# An antibody Fv against a Nocardia glyoxalase

The starting design is an antibody Fv whose heavy chain (HC) and light chain (LC) sit across two helices and the neighbouring loops of a glyoxalase from Nocardia mangyaensis. Every structure and binding outcome here comes from computational prediction, not measurement.

Target: MTDSVAPVPEGYHSITCFLAVPDGNAAIDFYTAVFGAKLLSRADLPDGQPAHAELLIGDSTLQLGMPIPDNNVRAPENWVHTSIVHYCPDVDAAIARAIAHGARSAEQPQTFVTGDRYGVVIDPFGHRWAVMTRVEDVSRDEADRRVAEWMRTQ

Starting design: VH: QVQLVQSGAEVKKPGSSVKVSCKASGGTYRFYYFGWVRQAPGQGLEWVGSVSAYTGDTNYARKFQGRVTITADKSSNIAYMELTSLRFEDTAVYYCARIEFIVKDLYDANSLSPTLVWGQGTTVTVSS VL: QSALTQPPSASGSPGQSVTISCTGTYNDVENYVSVSWYQQHAGKVPKLMIFEANKRPSGVPDRFSGSKSGNTASLTVSGLQAEDEADYYCSSLELYNVYVVFGGGTKLTVL

Structure prediction before any mutation:
């Protein structure tokens, strides 16, 4: 029985982000409305905020929770050090929904040489999202060549 | 059923300021915008600006830039619009509104539809 | 510069149909998220009649209909009645500025 445990559970991937947010209940609501997140589980603090919550966005899980002061995990306040890349069927619709729900536009949707159409928002909790839709299938080698050429012209 | 209740009518002198309040009740979703719309006597609807109820971020119509300050207190669910350096032309009914966005399907390419839930209006009269 | 253009007036006799247009300056209607329509009787708060270009909220009679083609949205009032006499405004959104755009309004007169 116990010797058949899968180390990486079905439905999970090797990398899963945990986001510290200043208001976990608000974050669950936002990601539900903007990215179609589905709440899988949560474990609450005594005040009813999530210490840990797990959301399904597309085929991937995202974890979030309230900061724990002594754990050196804080919500973003100034500069972000990470950007979360979210592939979705329609970046223009997703960015529009994000702005409608209080996110700030950092880059309006545009198509990059790699065949990705992308836009960037800062969500109400300070996290940076690069939202993308693949609009042209370009091989890895061709994409690398296009990026190298693009970089030479910058 | 969201309801918006505004502060009462104001009579002000030219050069003074007015601050109108708007309290939202009846809704549970927190990611929306307050907006302000004015209507001078016999005139059309004119957008003043918006504030995110959650983040406090603002956007002002160019005509009002520099004279208007719009704020939101997310703990009380009250928005404020302050208009300074009042002129006779600022005599109007000032409506607060909640901008609602209808989401039918995450990937519906057709539309987001902004709809407004309106407060009852606050009459501001600027007279000497 | 985003703008929505409406005729300043429209009229019809009881039982007729009247259509009010709303046209953007740059394909703005096509570039806006979608269009809503408001009815305002004198001295009253505007009332939502149409959202998502062609949908009616509960309680709005089905003689009010909306449509969109290119950069023009239309409100049609069929079976015109005396109580339909009001001002009508179209509205949309400049998304990245979170700026609600109103048309100039159309005064509908029932003859």
């Amino acid at each position: 029985m116990t010797d058949s445990v899968a180390p990486v559970p079905e439905g999970y991937h090797s990398i899963t982000c945990f986001l510290a947010v200043p208001d976990g209940n608000a974050a669950i609501d936002f990601y539900t409305a903007v990215f179609g997140a589905k709440l899988l589980s949560r474990a609450d603090l005594p005040d009813g905020q999530p210490a840990h919550a797990e959301l399904l966005i597309g085929d991937s899980t995202l974890q979030l929770g309230m900061p724990i002061p002594d754990n050196n995990v804080r919500a973003p306040e100034n500069w972000v050090h990470t950007s979360i890349v979210h592939y979705c069927p329609d970046v223009d619709a997703a960015i529009a929904r994000a702005i409608a729900h209080g996110a700030r536009s950092a880059e309006q949707p545009q198509t990059f040489v790699t065949g990705d159409r992308y836009g960037v928002v800062i969500d109400p909790f300070g996290h940076r999202w690069a939202v993308m839709t693949r609009v042209e299938d370009v091989s890895r080698d061709e994409a690398d060549r296009r990026v190298a050429e693009w970089m030479r012209t910058q | 059923q969201v309801q918006l209740v505004q502060s009462g009518a104001e009579v002000k002198k030219p050069g003074s300021s007015v601050k109108v309040s708007c309290k939202a009740s009846g809704g549970t979703y927190r990611f929306y915008y307050f907006g302000w719309v004015r209507q001078a006597p016999g005139q059309g609807l004119e957008w003043v600006g918006s504030v995110s109820a959650y983040t406090g971020d603002t956007n002002y119509a160019r005509k009002f830039q520099g004279r208007v300050t719009i704020t939101a207190d997310k703990s009380s669910n009250i928005a404020y619009m302050e208009l300074t350096s009042l002129r006779f032309e600022d005599t109007a009914v000032y409506y607060c509104a909640r901008i609602e966005f209808i989401v039918k399907d995450l990937y519906d390419a057709n539309s987001l539809s902004p709809t407004l839930v309106w407060g009852q209006g606050t009459t501001v009269t600027v007279s000497s | 510069q985003s703008a929505l253009t409406q005729p300043p007036s429209a009229s019809g006799s009881p039982g007729q149909s009247v259509t009010i247009s709303c046209t953007g300056t740059y394909n703005d209607v096509e570039n806006y998220v979608s269009v809503s329509w408001y009815q305002q009787h004198a001295g009253k708060v505007p009332k939502l009649m149409i959202f998502e270009a062609n949908k009616r909220p509960s309680g709005v009679p089905d003689r009010f209909s909306g449509s969109k083609s290119g950069n023009t949205a239309s409100l049609t009032v069929s079976g015109l009645q005396a109580e339909d006499e009001a001002d009508y405004y179209c509205s949309s959104l400049e998304l990245y500025n979170v700026y609600v755009v109103f048309g100039g309004g159309t005064k509908l007169t029932v003859l």

Numbering runs sequentially along each chain, and residues without an HC or LC label are the target's. HC CDR1 and CDR2 cover a patch around Ala26, Phe30 and Phe125. HC CDR3 lies along the helix carrying Ala96, Arg97 and Ala100, while LC CDR3 meets Ile99.

## The aromatic patch and the light-chain edge

Would HC Phe31 to Ser with LC Tyr96 to Glu make a stronger or a weaker candidate? Far weaker, the prediction says, with no reliable placement on the target. HC Phe31 lay against Ala26, Asp29, Phe30, His101, Pro124 and Phe125, and LC Tyr96 against Ile99, Ser105 and Gln108. Trading both rings for polar groups probably sacrifices buried surface, though we cannot divide the blame.

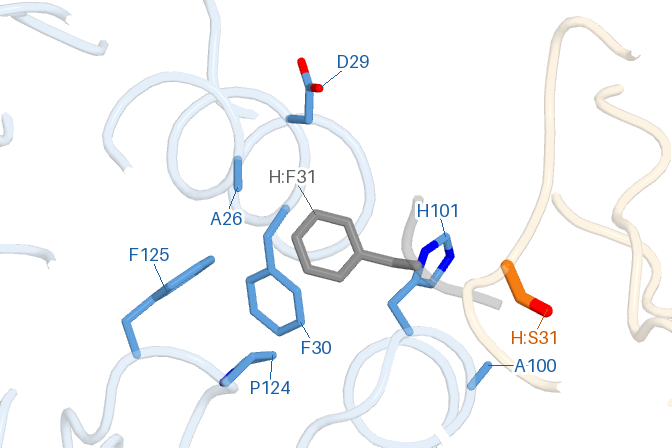
HC Phe31 to Ser, superposed near Ala26, Phe30, His101 and Phe125, with the old side chain gray, the new one orange and target residues blue. Each close-up shows one of several predicted models, with close polar atoms joined by dashes; the description keeps to bonds found in a majority of the models.

Is LC Glu30 to Lys with LC Tyr99 to Thr bad news for binding? No, it is predicted to be good news, and both edits are kept. Neither old residue had a steady contact; now LC Lys30 grazes Asp92, and LC Thr99 stays clear. LC Tyr32 gains a hydrogen bond to Asp90 and rests on Ala93. A positive charge may suit this acidic edge, but neither edit is tested alone.

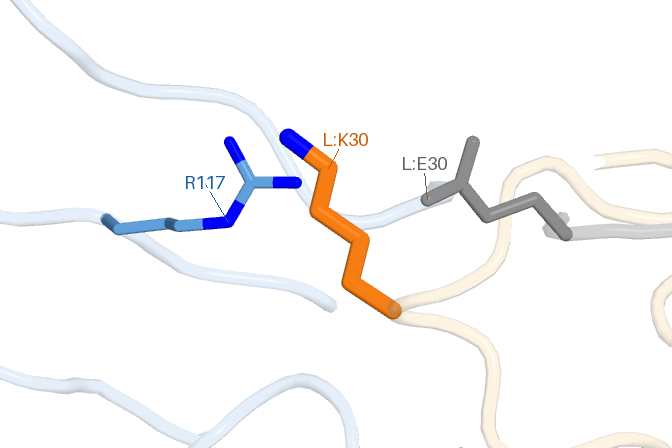
LC Glu30 to Lys, superposed near Arg117.

## HC CDR3 at Arg97

Does HC Leu106 to Pro bind more tightly or more loosely than the best design so far? Neither; it is modelled to bind about as well, and is not kept. Leucine lay against Phe35, Gly36 and Arg97, with a backbone hydrogen bond to Arg97, whereas proline only brushes Arg97. Those contacts seem dispensable here.

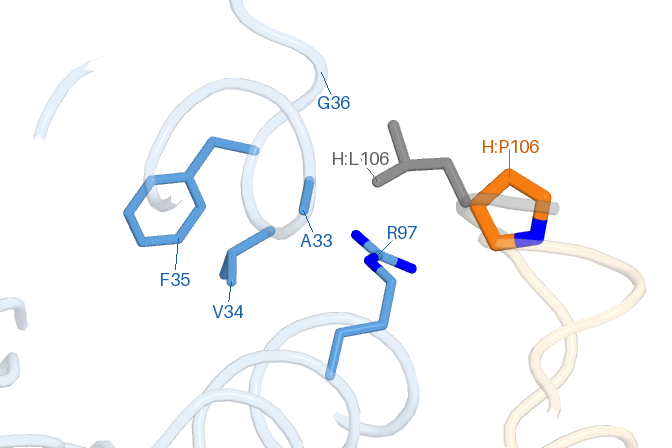
HC Leu106 to Pro beside Phe35, Gly36 and Arg97.

Does the mutant with HC Val103 to Ile and HC Leu106 to Phe lose or gain affinity? It gains predicted affinity and becomes the best design so far. Valine only skimmed Arg97 and His101, while the longer isoleucine settles against Arg97. HC Phe106 keeps the Gly36 and Arg97 contacts and the backbone hydrogen bond. HC Ala109 also meets Asp92, and LC Tyr32 leaves Asp90 and Ala93 to bond with Asp92. Better cover for the arginine's hydrocarbon stem may contribute, though the credit belongs to the pair.

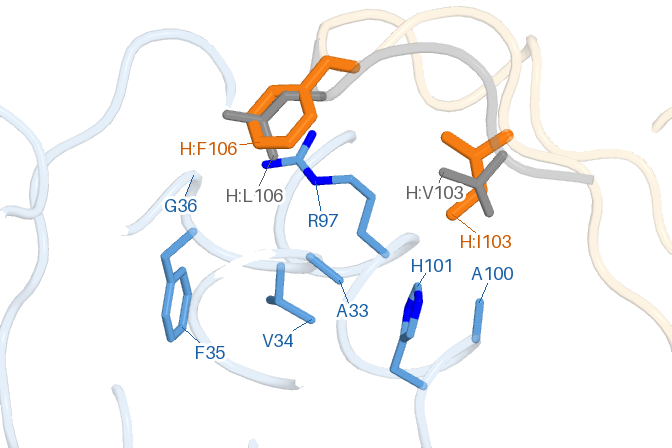
HC Val103 to Ile and HC Leu106 to Phe around Gly36, Arg97 and His101.

## Around Ile99 and His101

What comes of HC Tyr33 to Lys with HC Asp57 to Phe? A large reduction in predicted binding, with no dependable pose. The tyrosine hydrogen-bonded to the Ile99 backbone and lay over Gly102, and the aspartate formed a salt bridge with Arg104. Lysine lacks the flat ring and phenylalanine the charge, so either edit could be responsible.

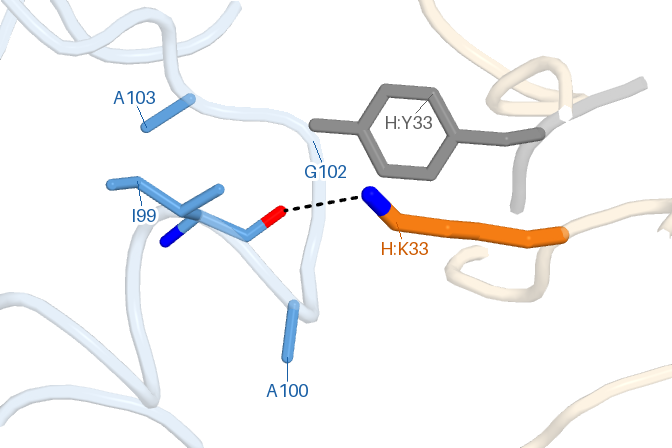
HC Tyr33 to Lys near Ile99, Ala100 and Gly102.

Would LC Tyr96 to Arg be a stronger or a weaker candidate? Weaker, by the prediction. Tyrosine spread across Ile99, Ser105, Gln108 and Pro109, while arginine retains only Gln108, and LC Tyr32 loses its hold on Asp92. This single edit suggests that the surface suits a broad ring better than a flexible, charged chain.

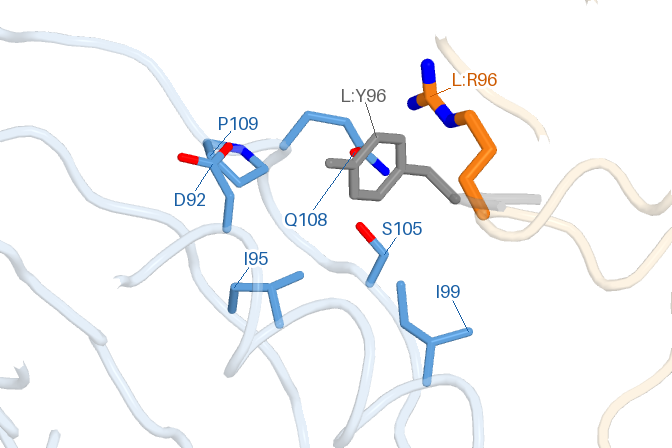
LC Tyr96 to Arg beside Ile99, Ser105, Gln108 and Pro109.

Is HC Tyr29 to Ser bad news? No, computed binding improves, and the serine is carried forward. Tyrosine touched and hydrogen-bonded to His101, whereas serine makes no lasting contact. Meanwhile HC Arg30 gains a salt bridge to Asp23, HC Phe31 meets Asp29 and HC Tyr33 meets Ala100, although LC Tyr32 lets go of Asp92. Perhaps removing the bulky ring lets its neighbours seat better.

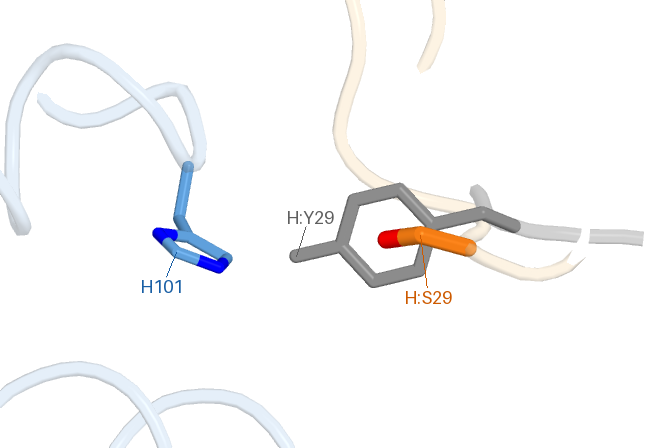
HC Tyr29 to Ser next to His101.

Does HC Tyr33 to Ile with HC Leu112 to Val bind more tightly or more loosely? Much more loosely, in the model. HC Val112 still meets Ala96, as leucine did. Isoleucine, however, cannot make the tyrosine's hydrogen bond to the Ile99 backbone; it merely grazes that residue and leaves Ala100 and Gly102. That points toward HC position 33 without isolating it.

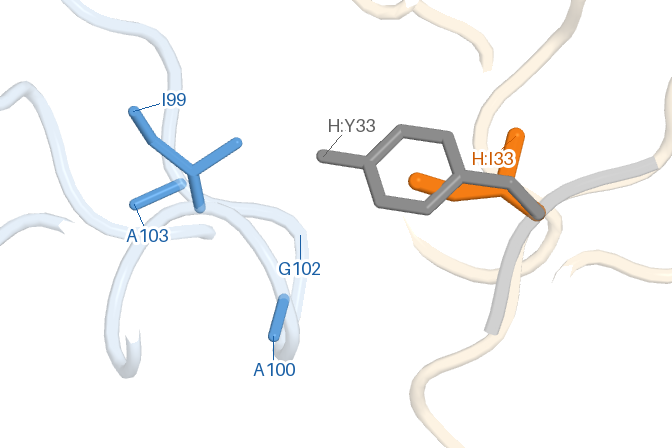
HC Tyr33 to Ile near Ile99, Ala100 and Gly102.

## LC CDR3 and the helix face

Does LC Val100 to Thr lose or gain affinity? Neither, as predicted, so valine stays. The side chains are similar in shape and neither holds a contact with the target, which presumably leaves the new hydroxyl little to affect.

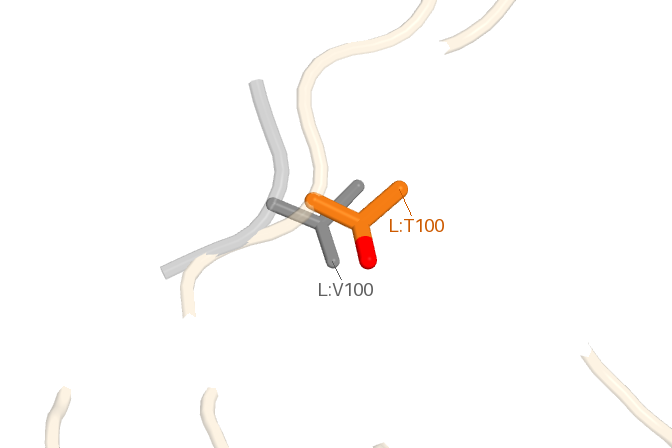
LC Val100 to Thr, with no target residue near enough to draw.

What happens with HC Tyr33 to Trp and LC Leu95 to Tyr? Predicted binding falls. Tryptophan preserves the Ile99 backbone hydrogen bond and the Gly102 contact but loses Ala100. LC Tyr95 covers Ala96 and Ile99, as leucine did, while LC Tyr96 slips off Ser105 and LC Tyr32 touches Asp92. One or both larger side chains may fit the helix less well; keeping the hydrogen bond is not enough for this pair.

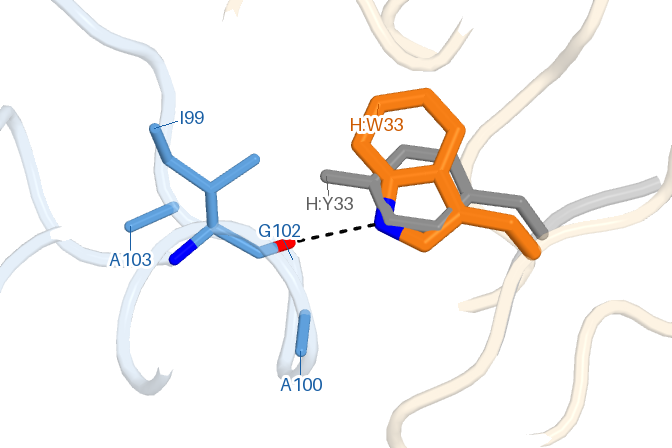
HC Tyr33 to Trp against Ile99, Ala100 and Gly102.

## The charged rim

Would HC Arg30 to Val with HC Ile103 to Trp make a stronger or a weaker candidate? The prediction is weaker. Arginine formed salt bridges with Asp23 and Asp29 and leaned on Ala26, all of which the short, neutral valine gives up. Tryptophan rests on Arg97, as isoleucine did. Lost charge pairing is the likelier cause, but the tryptophan's bulk could also matter.

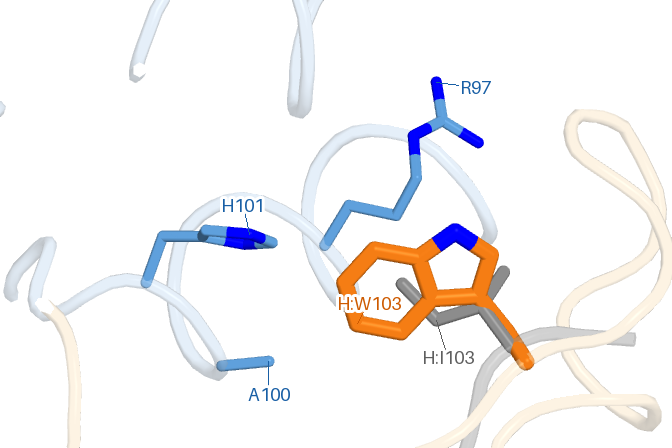
HC Ile103 to Trp beside Arg97, Ala100 and His101.

Is HC Tyr107 to Asp bad news? It is expected to be neither good nor bad, and tyrosine stays. The ring rested on Pro89, while aspartate lightly touches Pro89, Asp90, Ala93 and Arg97; HC Tyr33 also loses Ala100. This edge position apparently tolerates quite different chemistry.

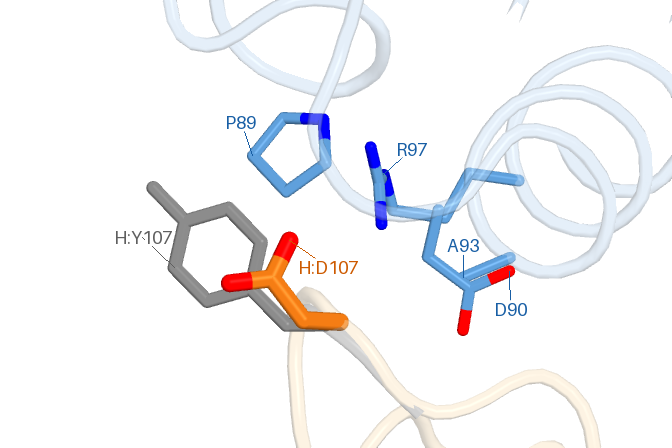
HC Tyr107 to Asp near Pro89, Asp90, Ala93 and Arg97.

## Around Pro124, Phe125 and Gly102

Does HC Phe31 to Ile with HC Phe106 to Pro bind more tightly or more loosely? Far more loosely, the model indicates. Isoleucine touches Pro124 and Phe125 but abandons Ala26, Asp29, Phe30 and His101. Proline keeps only the backbone hydrogen bond to Arg97, giving up Phe35 and Gly36. HC Arg30 loses Ala26 and Asp29, and new contacts from HC Tyr33 and LC Tyr32 do not compensate. Since proline was tolerated at HC 106 in an earlier background, losing HC Phe31 is the stronger suspect.

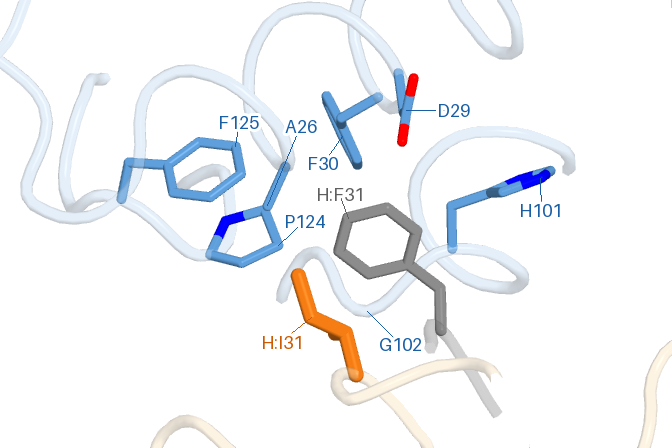
HC Phe31 to Ile among Ala26, Phe30, His101, Pro124 and Phe125.

Does HC Tyr54 to Val with HC Asp57 to Ser lose or gain affinity? It loses a great deal of predicted affinity, and the pose moves. Tyrosine spanned Ala26, Pro124 and Phe125, while valine reaches only Pro124. HC Phe31 comes away from Ala26 and Phe125, and HC Tyr33 from Ala100. HC Asp57 was only brushing Arg104 by now, as serine does, so the missing ring seems the likelier cause, though the lost charge may contribute.

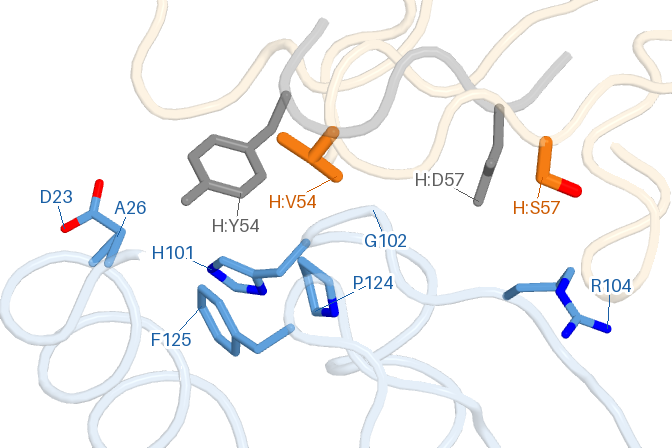
HC Tyr54 to Val and HC Asp57 to Ser near Ala26, Arg104, Pro124 and Phe125.

And what is the outcome of HC Ser52 to Ala? No meaningful shift in predicted binding, so serine remains. Its faint contact with Gly102 disappears, as does that of HC Tyr33 with Ala100. The serine hydroxyl seems to add little.

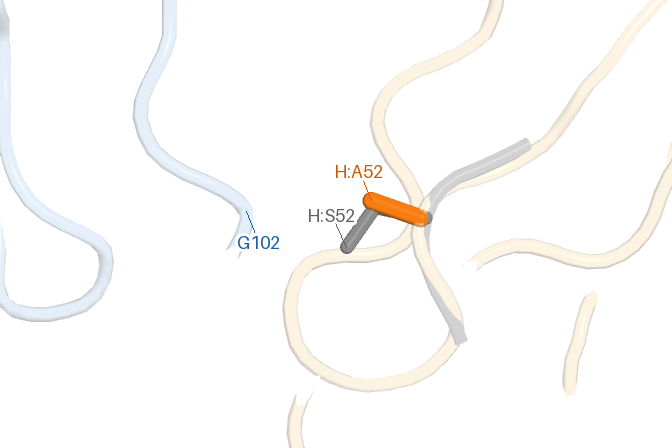
HC Ser52 to Ala near Gly102.

## The whole interface

The best design overall carries HC Tyr29 to Ser, HC Val103 to Ile, HC Leu106 to Phe, LC Glu30 to Lys and LC Tyr99 to Thr. It is predicted to bind far better than the start, with a confidently modelled interface.

Final design: VH: QVQLVQSGAEVKKPGSSVKVSCKASGGTSRFYYFGWVRQAPGQGLEWVGSVSAYTGDTNYARKFQGRVTITADKSSNIAYMELTSLRFEDTAVYYCARIEFIIKDFYDANSLSPTLVWGQGTTVTVSS VL: QSALTQPPSASGSPGQSVTISCTGTYNDVKNYVSVSWYQQHAGKVPKLMIFEANKRPSGVPDRFSGSKSGNTASLTVSGLQAEDEADYYCSSLELYNVTVVFGGGTKLTVL

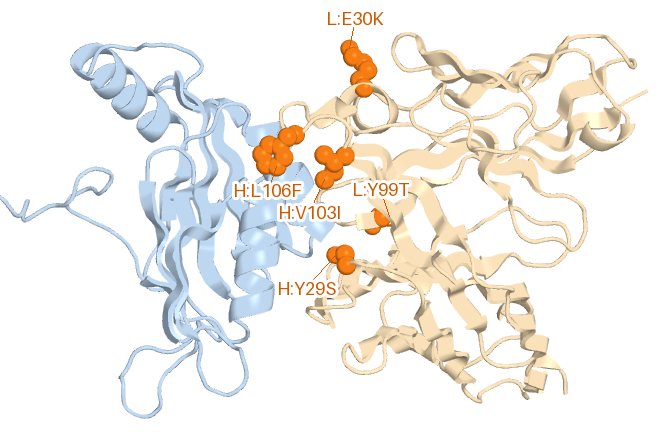
The final complex, with the target pale blue, the binder pale orange and the side chains that differ from the start as orange spheres.

What does this target want? The predictions favor aromatic rings at HC 31 and HC 54 over the Ala26 and Phe125 patch, tyrosine at HC 33 reaching the Ile99 backbone, and arginine at HC 30 facing Asp23 and Asp29. These preferences are inferred from paired edits. Single edits support tyrosine over arginine at LC 96, and small serine over tyrosine at HC 29.

The models also favor HC Ile103 with HC Phe106 around Arg97, and LC Lys30 with LC Thr99, each as a pair. HC 52, HC 106, HC 107 and LC 100 each tolerate a lone substitution. They argue against stripping the rings from the central patch, putting charge in place of HC Tyr33 or LC Tyr96, and enlarging HC 33 and LC 95 together.